# Mutating a minibinder against a Micromonospora PEGA domain-containing protein

Target, from a Micromonospora PEGA domain-containing protein: MPVITFRRAFDVAISRQMMIEIDGEIIGSLERGASQSFVVAPGPYVVRVRLDRQSSRPIHVDLDDTETITLEAAAGKRSSTVATRWSSRRKCALDLWLR

Starting minibinder, 84 residues: QKEAEEIAKELLEKIAEMAVKFEKEDKDEEIEFAIRRGKALIEAEYDKKNGYLEAKVSFGGKRVEVTVSYDIKTGKYTSKLIPQ

Predicted complex (target, then binder):
């Protein structure tokens, strides 16, 4: 069974819960620096994180039976070097990327 | 080395299939995809306006990146080595 892991960085949104969304459904939440893992069926998924009215861009992933992916998430308008891979990613207030 | 290119091409073709499938369902102008297979990670962005898929492939978690542009309309690849 594939596993999707979300890891939230130590970002500036100190007391806010970041919501984890898979295929449009909120399935969990993350405090700063926390991680949460979900065992899912193989196949395609759309993953996103939300914080209040802010969201990340969705990422379309496709999981094989044995694959494990880890997504890093962060709140904040200025991101690290990883978050500068695509110029359009800076339009969202939350960053989400595969590790 | 040659094996890495074959893996990248296979993953890119899979992402292109996903992009065509979800083009009308996702309202964003740009759609982001990611696939990991073993040590290979491909991250791609589909630009709906231009019909282009731009992808970066990483092996071993870092070290070697190859930028590949894929035109979904023509099925043509263009590759560009990123100096790093």

The site centred on a target strand carrying Arg57, Ile59, His60 and Asp62. The binder's first strand paired with it through backbone hydrogen bonds to His60, while its first helix lay against target His60 and Asp62. The binder's second and third strands reached target Leu98 and a target loop containing Arg85, Trp86 and Ser88.

Each effect came from comparing predicted interfaces, so structures and outcomes alike were computed, not measured. Every mutation was made in the binder, on the running best, and was carried forward only if the design improved on it.

## A44L

Binder Ala44, in the second strand, only grazed target Trp86. For the A44L variant, the interface was predicted to be weaker. No reliable pose emerged, so there were no new contacts to interpret, though leucine may have been too bulky for this spot.

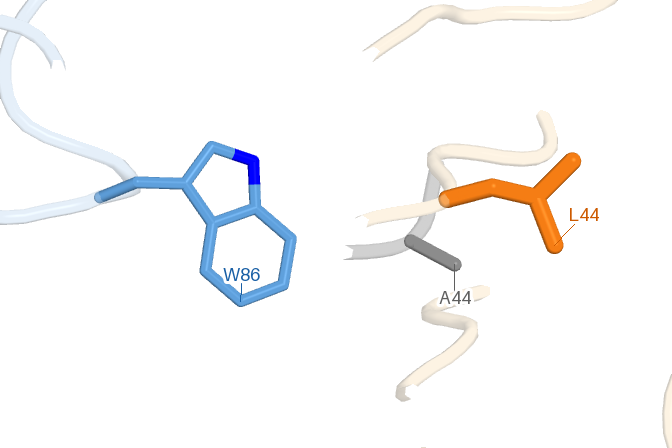
A44L laid onto the earlier pose near target Trp86, with the old side chain gray, the new one orange and the target blue. The close-ups each come from a single predicted structure, whose polar contacts are dashed; some don't hold up in repeat predictions, and the text doesn't count them.

## A34G

Binder Ala34, in the first strand, made a backbone hydrogen bond with target His60 and rested against Leu98. Going by the prediction, A34G probably left the binder holding on about as tightly. Glycine lost the Leu98 contact but made backbone bonds to both target His60 and Asp62, perhaps an even trade. Alanine stayed.

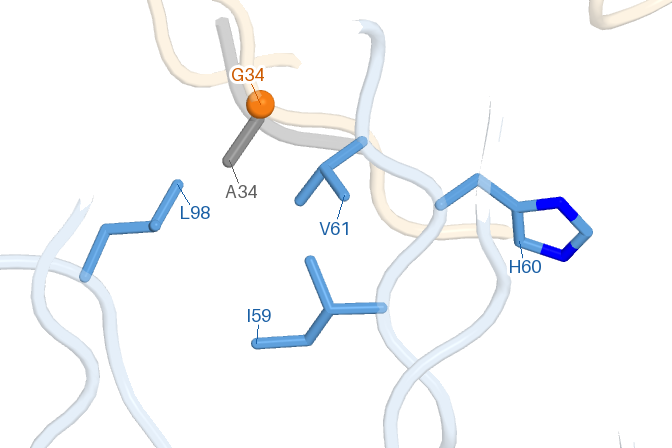
A34G with target Ile59, His60, Val61 and Leu98.

## F33T

Binder Phe33, also in the first strand, lay against target His60. Binding-wise, the F33T variant was predicted to be impaired. It could not be placed on the target with confidence. Threonine suits strands, but probably could not replace the ring's broad packing surface.

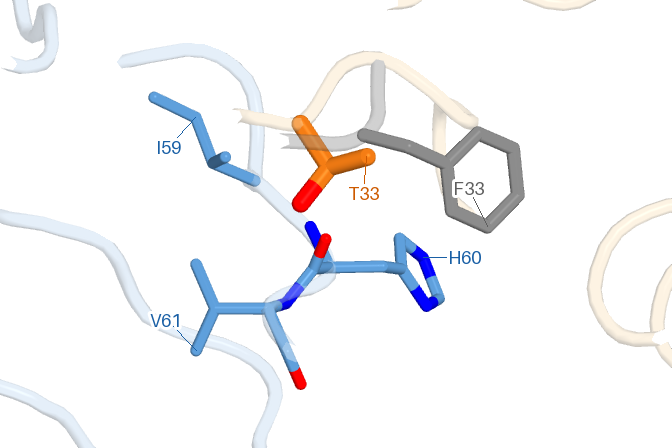
F33T laid onto the earlier pose, with target Ile59, His60 and Val61.

## E32D

Binder Glu32, in the first strand, touched target Ile59, formed a salt bridge with Arg89 and bonded to the His60 backbone. Following E32D, modelled binding was essentially unaltered. Aspartate kept the Ile59 and His60 contacts and paired with target Arg57 instead, so one salt bridge seemed to stand in for another. The mutation was not kept.

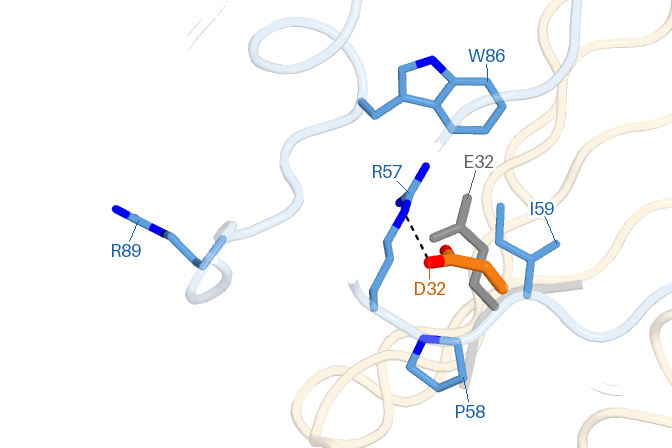
E32D with target Arg57, Ile59, Trp86 and Arg89.

## I42V

Binder Ile42, in the second strand, had no lasting contact with the target. The I42V variant gained predicted affinity and became the running best. Valine made no lasting contact either, so the contacts did not explain the gain. A small adjustment in the binder's own packing is one possibility.

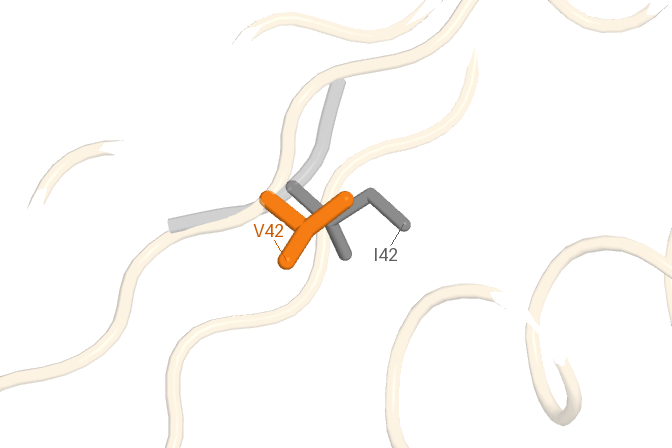
I42V, with no target residue close enough to draw.

## F33W

This design replaced binder Phe33, which sat against target His60, with a larger aromatic. The model's output for F33W was greatly impaired binding, with no trustworthy pose. Since threonine had also fallen short, the position probably depended on the size and shape of phenylalanine.

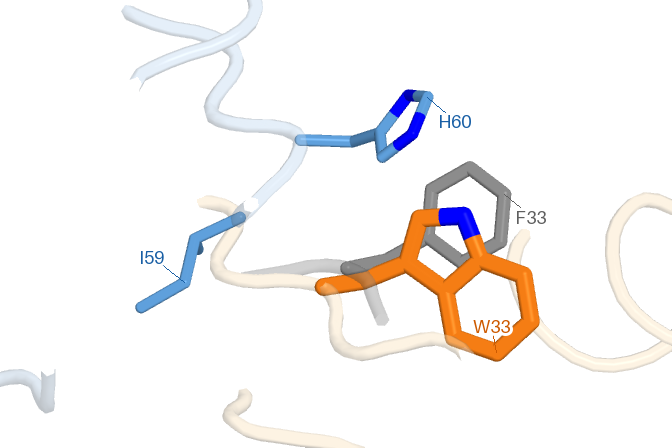
F33W with target Ile59 and His60.

## E32L

In the running best, binder Glu32 touched target Ile59 and bonded to the His60 backbone. For the E32L variant, the predicted interface was far stronger, and the mutation was carried forward.

Leucine kept the backbone bond and nestled against target Arg57, Ile59 and Trp86, although binder Glu54 lost its contact with Trp86. Isoleucine, tryptophan and the hydrocarbon stem of arginine can form a largely nonpolar patch, which likely suited leucine better than either of the acidic side chains.

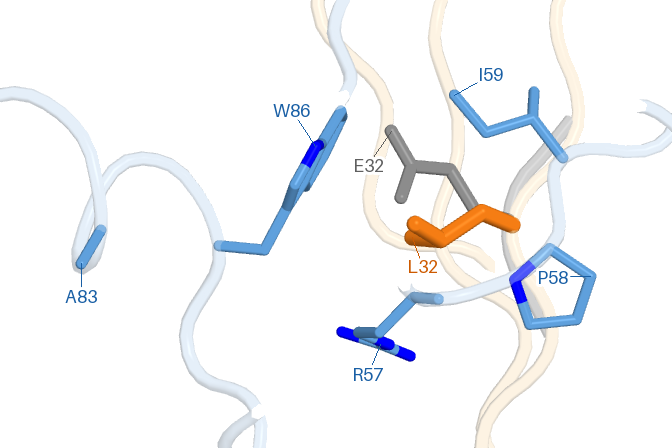
E32L with target Arg57, Pro58, Ile59 and Trp86.

## E43Y

Binder Glu43, in the second strand, formed a salt bridge with target Arg85 and touched Trp86. As modelled, E43Y probably left the binder holding less tightly. Tyrosine lay against target Trp86 and Trp97, but the salt bridge was gone, and binder Asp28 stopped packing against target Arg90. Aromatic contact apparently did not repay the lost charge pairing.

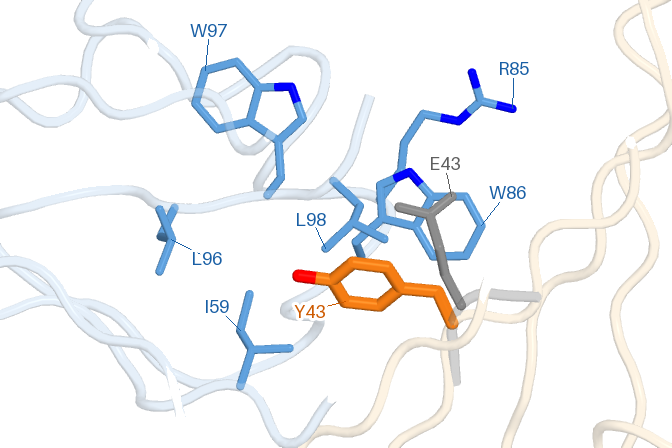
E43Y with target Arg85, Trp86, Trp97 and Leu98.

## D47Q+E54F

Binder Asp47, in the second strand, had no persistent target contact, while Glu54, in the third, hydrogen-bonded to target Ser87. In predicted binding, the D47Q+E54F variant was impaired. Neither new residue engaged the target steadily. Binder Glu30 gained a salt bridge to target Arg57, and binder Asp28 lost its packing with target Arg90. Losing the Ser87 bond may have mattered, but the two mutations were not separated.

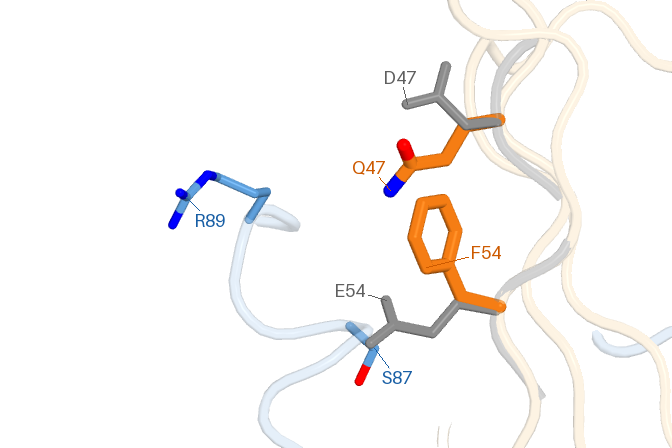
D47Q+E54F with target Ser87 and Arg89.

## K14R+K62R

Binder Lys14, in the first helix, touched target Asp62 and formed a salt bridge with it. Binder Lys62, in a loop, sat near the like-charged target Arg85. Following K14R+K62R, computed binding was enhanced, and both mutations joined the running best.

Arg14 kept the salt bridge. Arg62 remained near target Arg85 but added a hydrogen bond to the Leu98 backbone, and binder Glu54 regained contact with target Trp86. Arginine's longer reach and extra hydrogen-bond donors may have helped, although neither mutation could be credited alone.

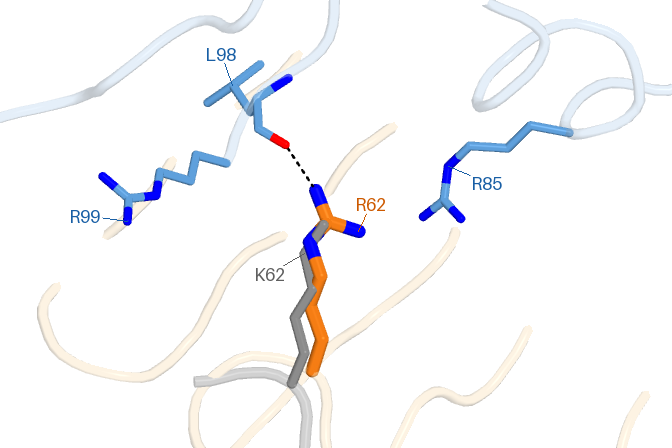
K62R with target Arg85, Leu98 and Arg99.

## D28H

Binder Asp28, in the loop before the first strand, lay against target Arg90 in a salt bridge. The D28H variant lost predicted affinity. Histidine touched target Arg57 and Pro58 instead. Binder Leu32 also lost target Trp86, and binder Glu30 and Glu45 each lost a contact with target Ser88. The charge pair had plausibly helped hold that target loop close.

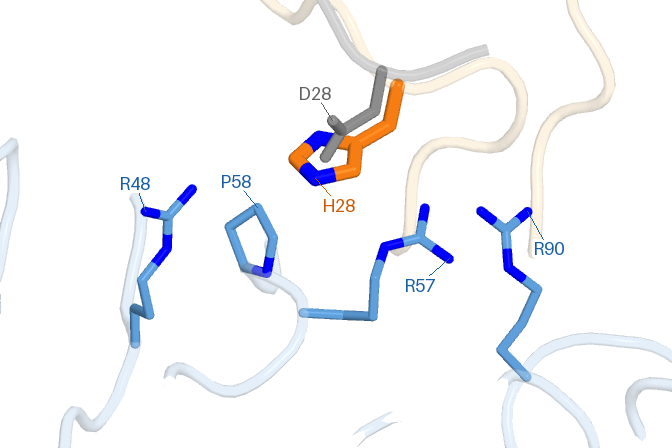
D28H with target Arg48, Arg57, Pro58 and Arg90.

## L41V

Binder Leu41, in the second strand, only brushed target Leu98. For L41V, the model returned impaired binding. Valine still brushed Leu98, but binder Glu43 lost its salt bridge to target Arg85, and binder Glu30 and Glu45 lost contacts with target Ser88. The shorter, beta-branched side chain may have changed how the sheet met the target loop.

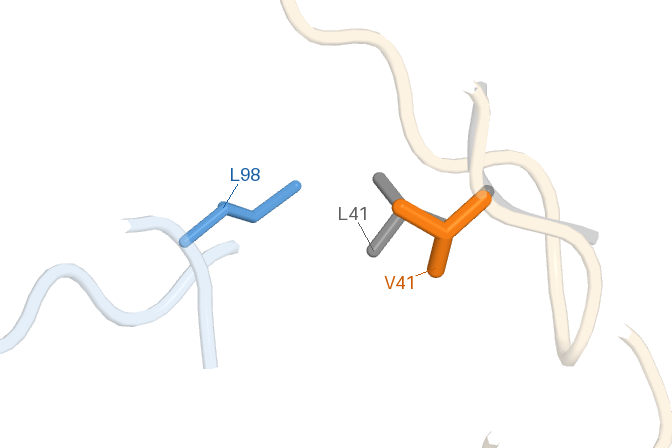
L41V with target Leu98.

## L41F

The same binder Leu41, in marginal contact with target Leu98, was next enlarged. For the L41F variant, the computed interface was far weaker. Phenylalanine made fuller contact with Leu98, yet the same Ser88 contacts disappeared, along with the packing of binder Asp28 against target Arg90. Both a smaller and a larger residue thus seemed to disturb the fit elsewhere.

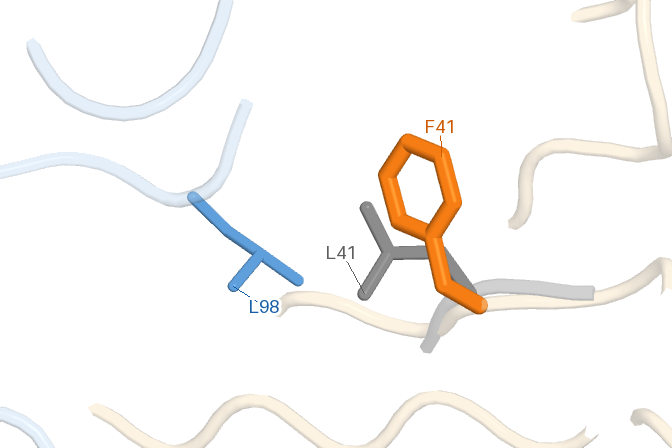
L41F with target Leu98.

## E43S+E54D

Binder Glu43 paired with target Arg85, binder Glu54 hydrogen-bonded to target Ser87, and both touched Trp86. By the prediction, E43S+E54D probably left the binder holding far less tightly.

Ser43 merely skimmed target Leu98, and Asp54 had no steady partner. Binder Arg36 gained contact with target Ile69, but binder Met18, Asp28 and Glu30 lost packing against target His60, Arg90 and Ser88, respectively. Both new side chains were likely too short to reach the target loop, though their shares of the loss were unknown.

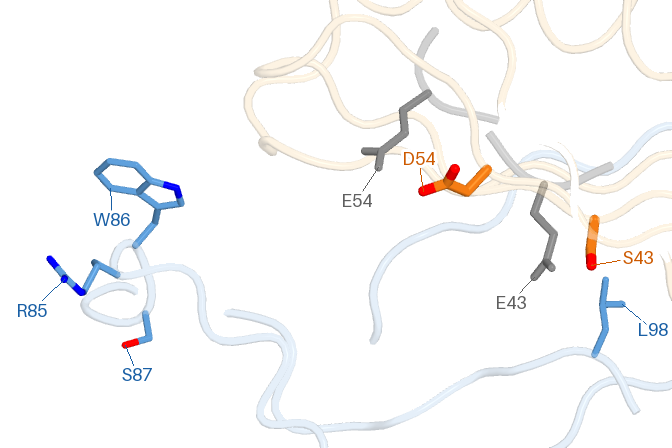
E43S+E54D with target Arg85, Trp86, Ser87 and Leu98.

## E43W+R62Y

Binder Glu43 engaged target Arg85 and Trp86, and binder Arg62 bonded to the target's Leu98 backbone. Binding-wise, the E43W+R62Y variant was predicted to be severely impaired.

Trp43 spread across target Ile59, Trp86, Ser87 and Leu98, while Tyr62 made no lasting contact. Other contacts shifted, with binder Arg36 reaching target Glu67 and binder Met18 leaving target His60 and Asp62. Added nonpolar surface apparently could not make up for the lost polar links and helix packing, though either mutation could have been responsible.

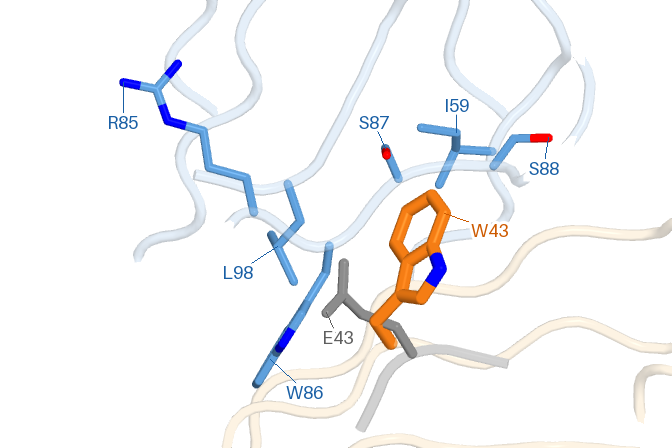
E43W with target Ile59, Arg85, Trp86, Ser87 and Leu98.

## L32E

Binder Leu32, which lay against target Arg57, Ile59 and Trp86, was returned to glutamate. Following L32E, predicted binding was reduced. Glutamate kept only the Ile59 contact and the backbone bond to target His60. Binder Glu30 found target Arg89, but contacts to target Ser88 and binder Glu43's bridge to target Arg85 were lost. The reversal supported the idea that this patch preferred a nonpolar residue.

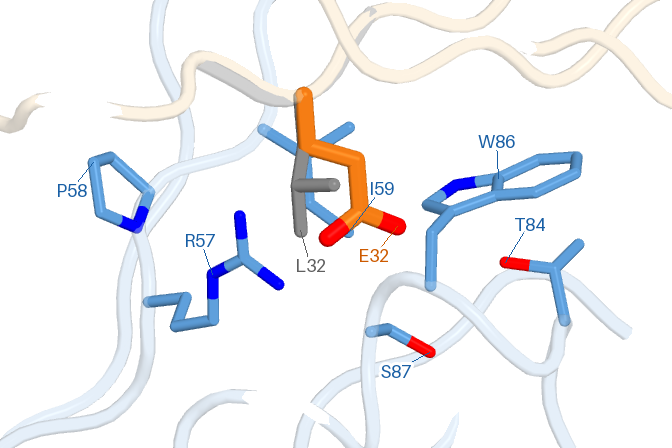
L32E with target Arg57, Ile59 and Trp86.

## I31H

Binder Ile31, in the first strand, rested against target His60. The I31H variant was expected to lose affinity. Histidine touched target Pro58 and His60 and hydrogen-bonded to the latter, and binder Glu29 and Glu30 gained salt bridges to target Arg48 and Arg57. However, binder Asp26 lost its own bond to His60, and contacts with target Ser88 and Arg90 thinned. The new hydrogen bond may simply have displaced an existing one.

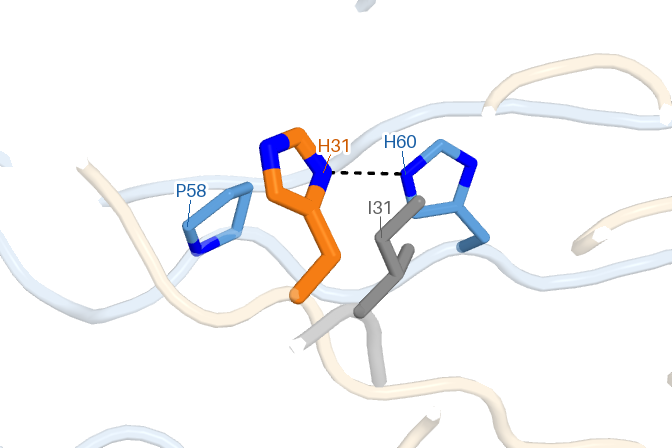
I31H with target Pro58 and His60.

## I31H+R62M

This design changed binder Ile31, beside target His60, together with binder Arg62, which bonded to the target's Leu98 backbone. The model's output for I31H+R62M was greatly impaired binding. His31 again bonded to target His60 as binder Asp26 let go. Met62 had no steady contact, and binder Asp28 lost its salt bridge to target Arg90. The drop was larger than for I31H alone, suggesting that Arg62 contributed, at least in this background.

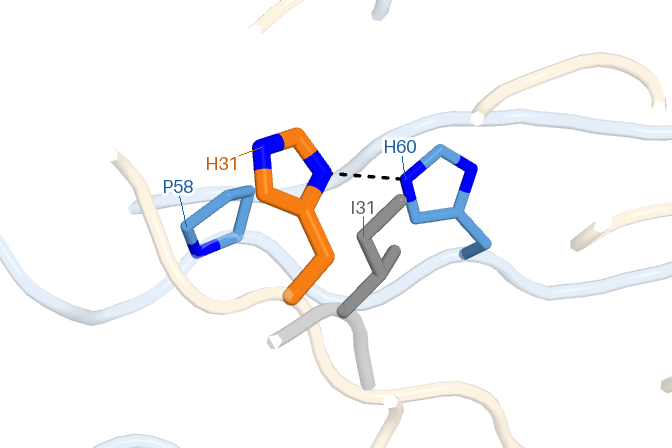
I31H in the double mutant, with target Pro58 and His60.

## D28L

Binder Asp28, the salt-bridge partner of target Arg90, was given a nonpolar side chain of similar shape. For the D28L variant, the predicted interface was far weaker. No dependable pose was available, but the result agreed with D28H in pointing to a need for the negative charge.

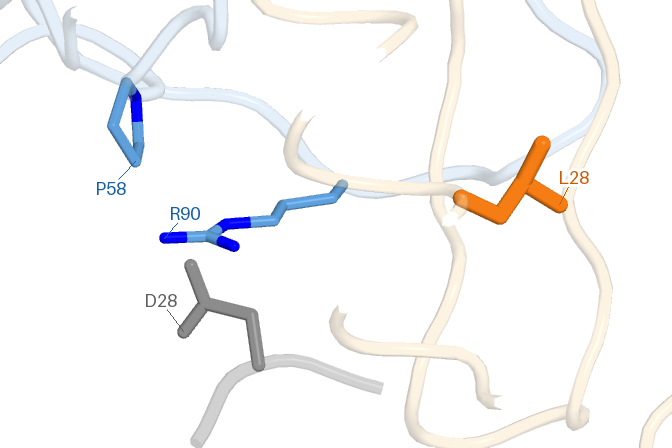
D28L laid onto the earlier pose, with target Pro58 and Arg90.

## The resulting design and what the target wants

The overall best carried K14R+E32L+I42V+K62R. It had a confidently modelled interface and was predicted to bind far better than the start.

Its sequence: QKEAEEIAKELLERIAEMAVKFEKEDKDEEILFAIRRGKALVEAEYDKKNGYLEAKVSFGGRRVEVTVSYDIKTGKYTSKLIPQ

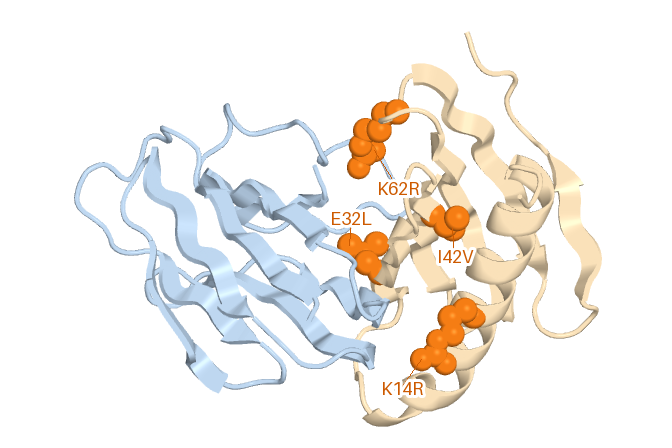
The whole final complex, with the target pale blue, the binder pale orange and side chains that differ from the start as orange spheres.

The predictions favored a binder strand paired to the target's His60 backbone through positions 32 and 34. Position 32 did best with leucine against target Arg57, Ile59 and Trp86, while position 34 accepted alanine or glycine. Binder Met18, Phe22, Ile31 and Phe33 gave target His60 nonpolar surroundings, with binder Asp26 supplying a hydrogen bond.

Around that core, the predictions favored matched charges and sufficient reach. Binder Asp28, Glu43 and Glu54 met target Arg90, Arg85 and Ser87, respectively. Binder Arg14 and Arg37 paired with target Asp62, and binder Arg62 reached the target's Leu98 backbone. Binder Leu41, Val42 and Ala44 were preferred despite little direct contact.

The changes to avoid, by these predictions, were removing or shortening the acids facing the target loop, resizing binder Phe33 or Leu41, enlarging Ala44, and putting histidine at position 31. Aromatics at binder positions 41 and 43 added local packing, but every design carrying them lost contacts elsewhere and was predicted to bind less well.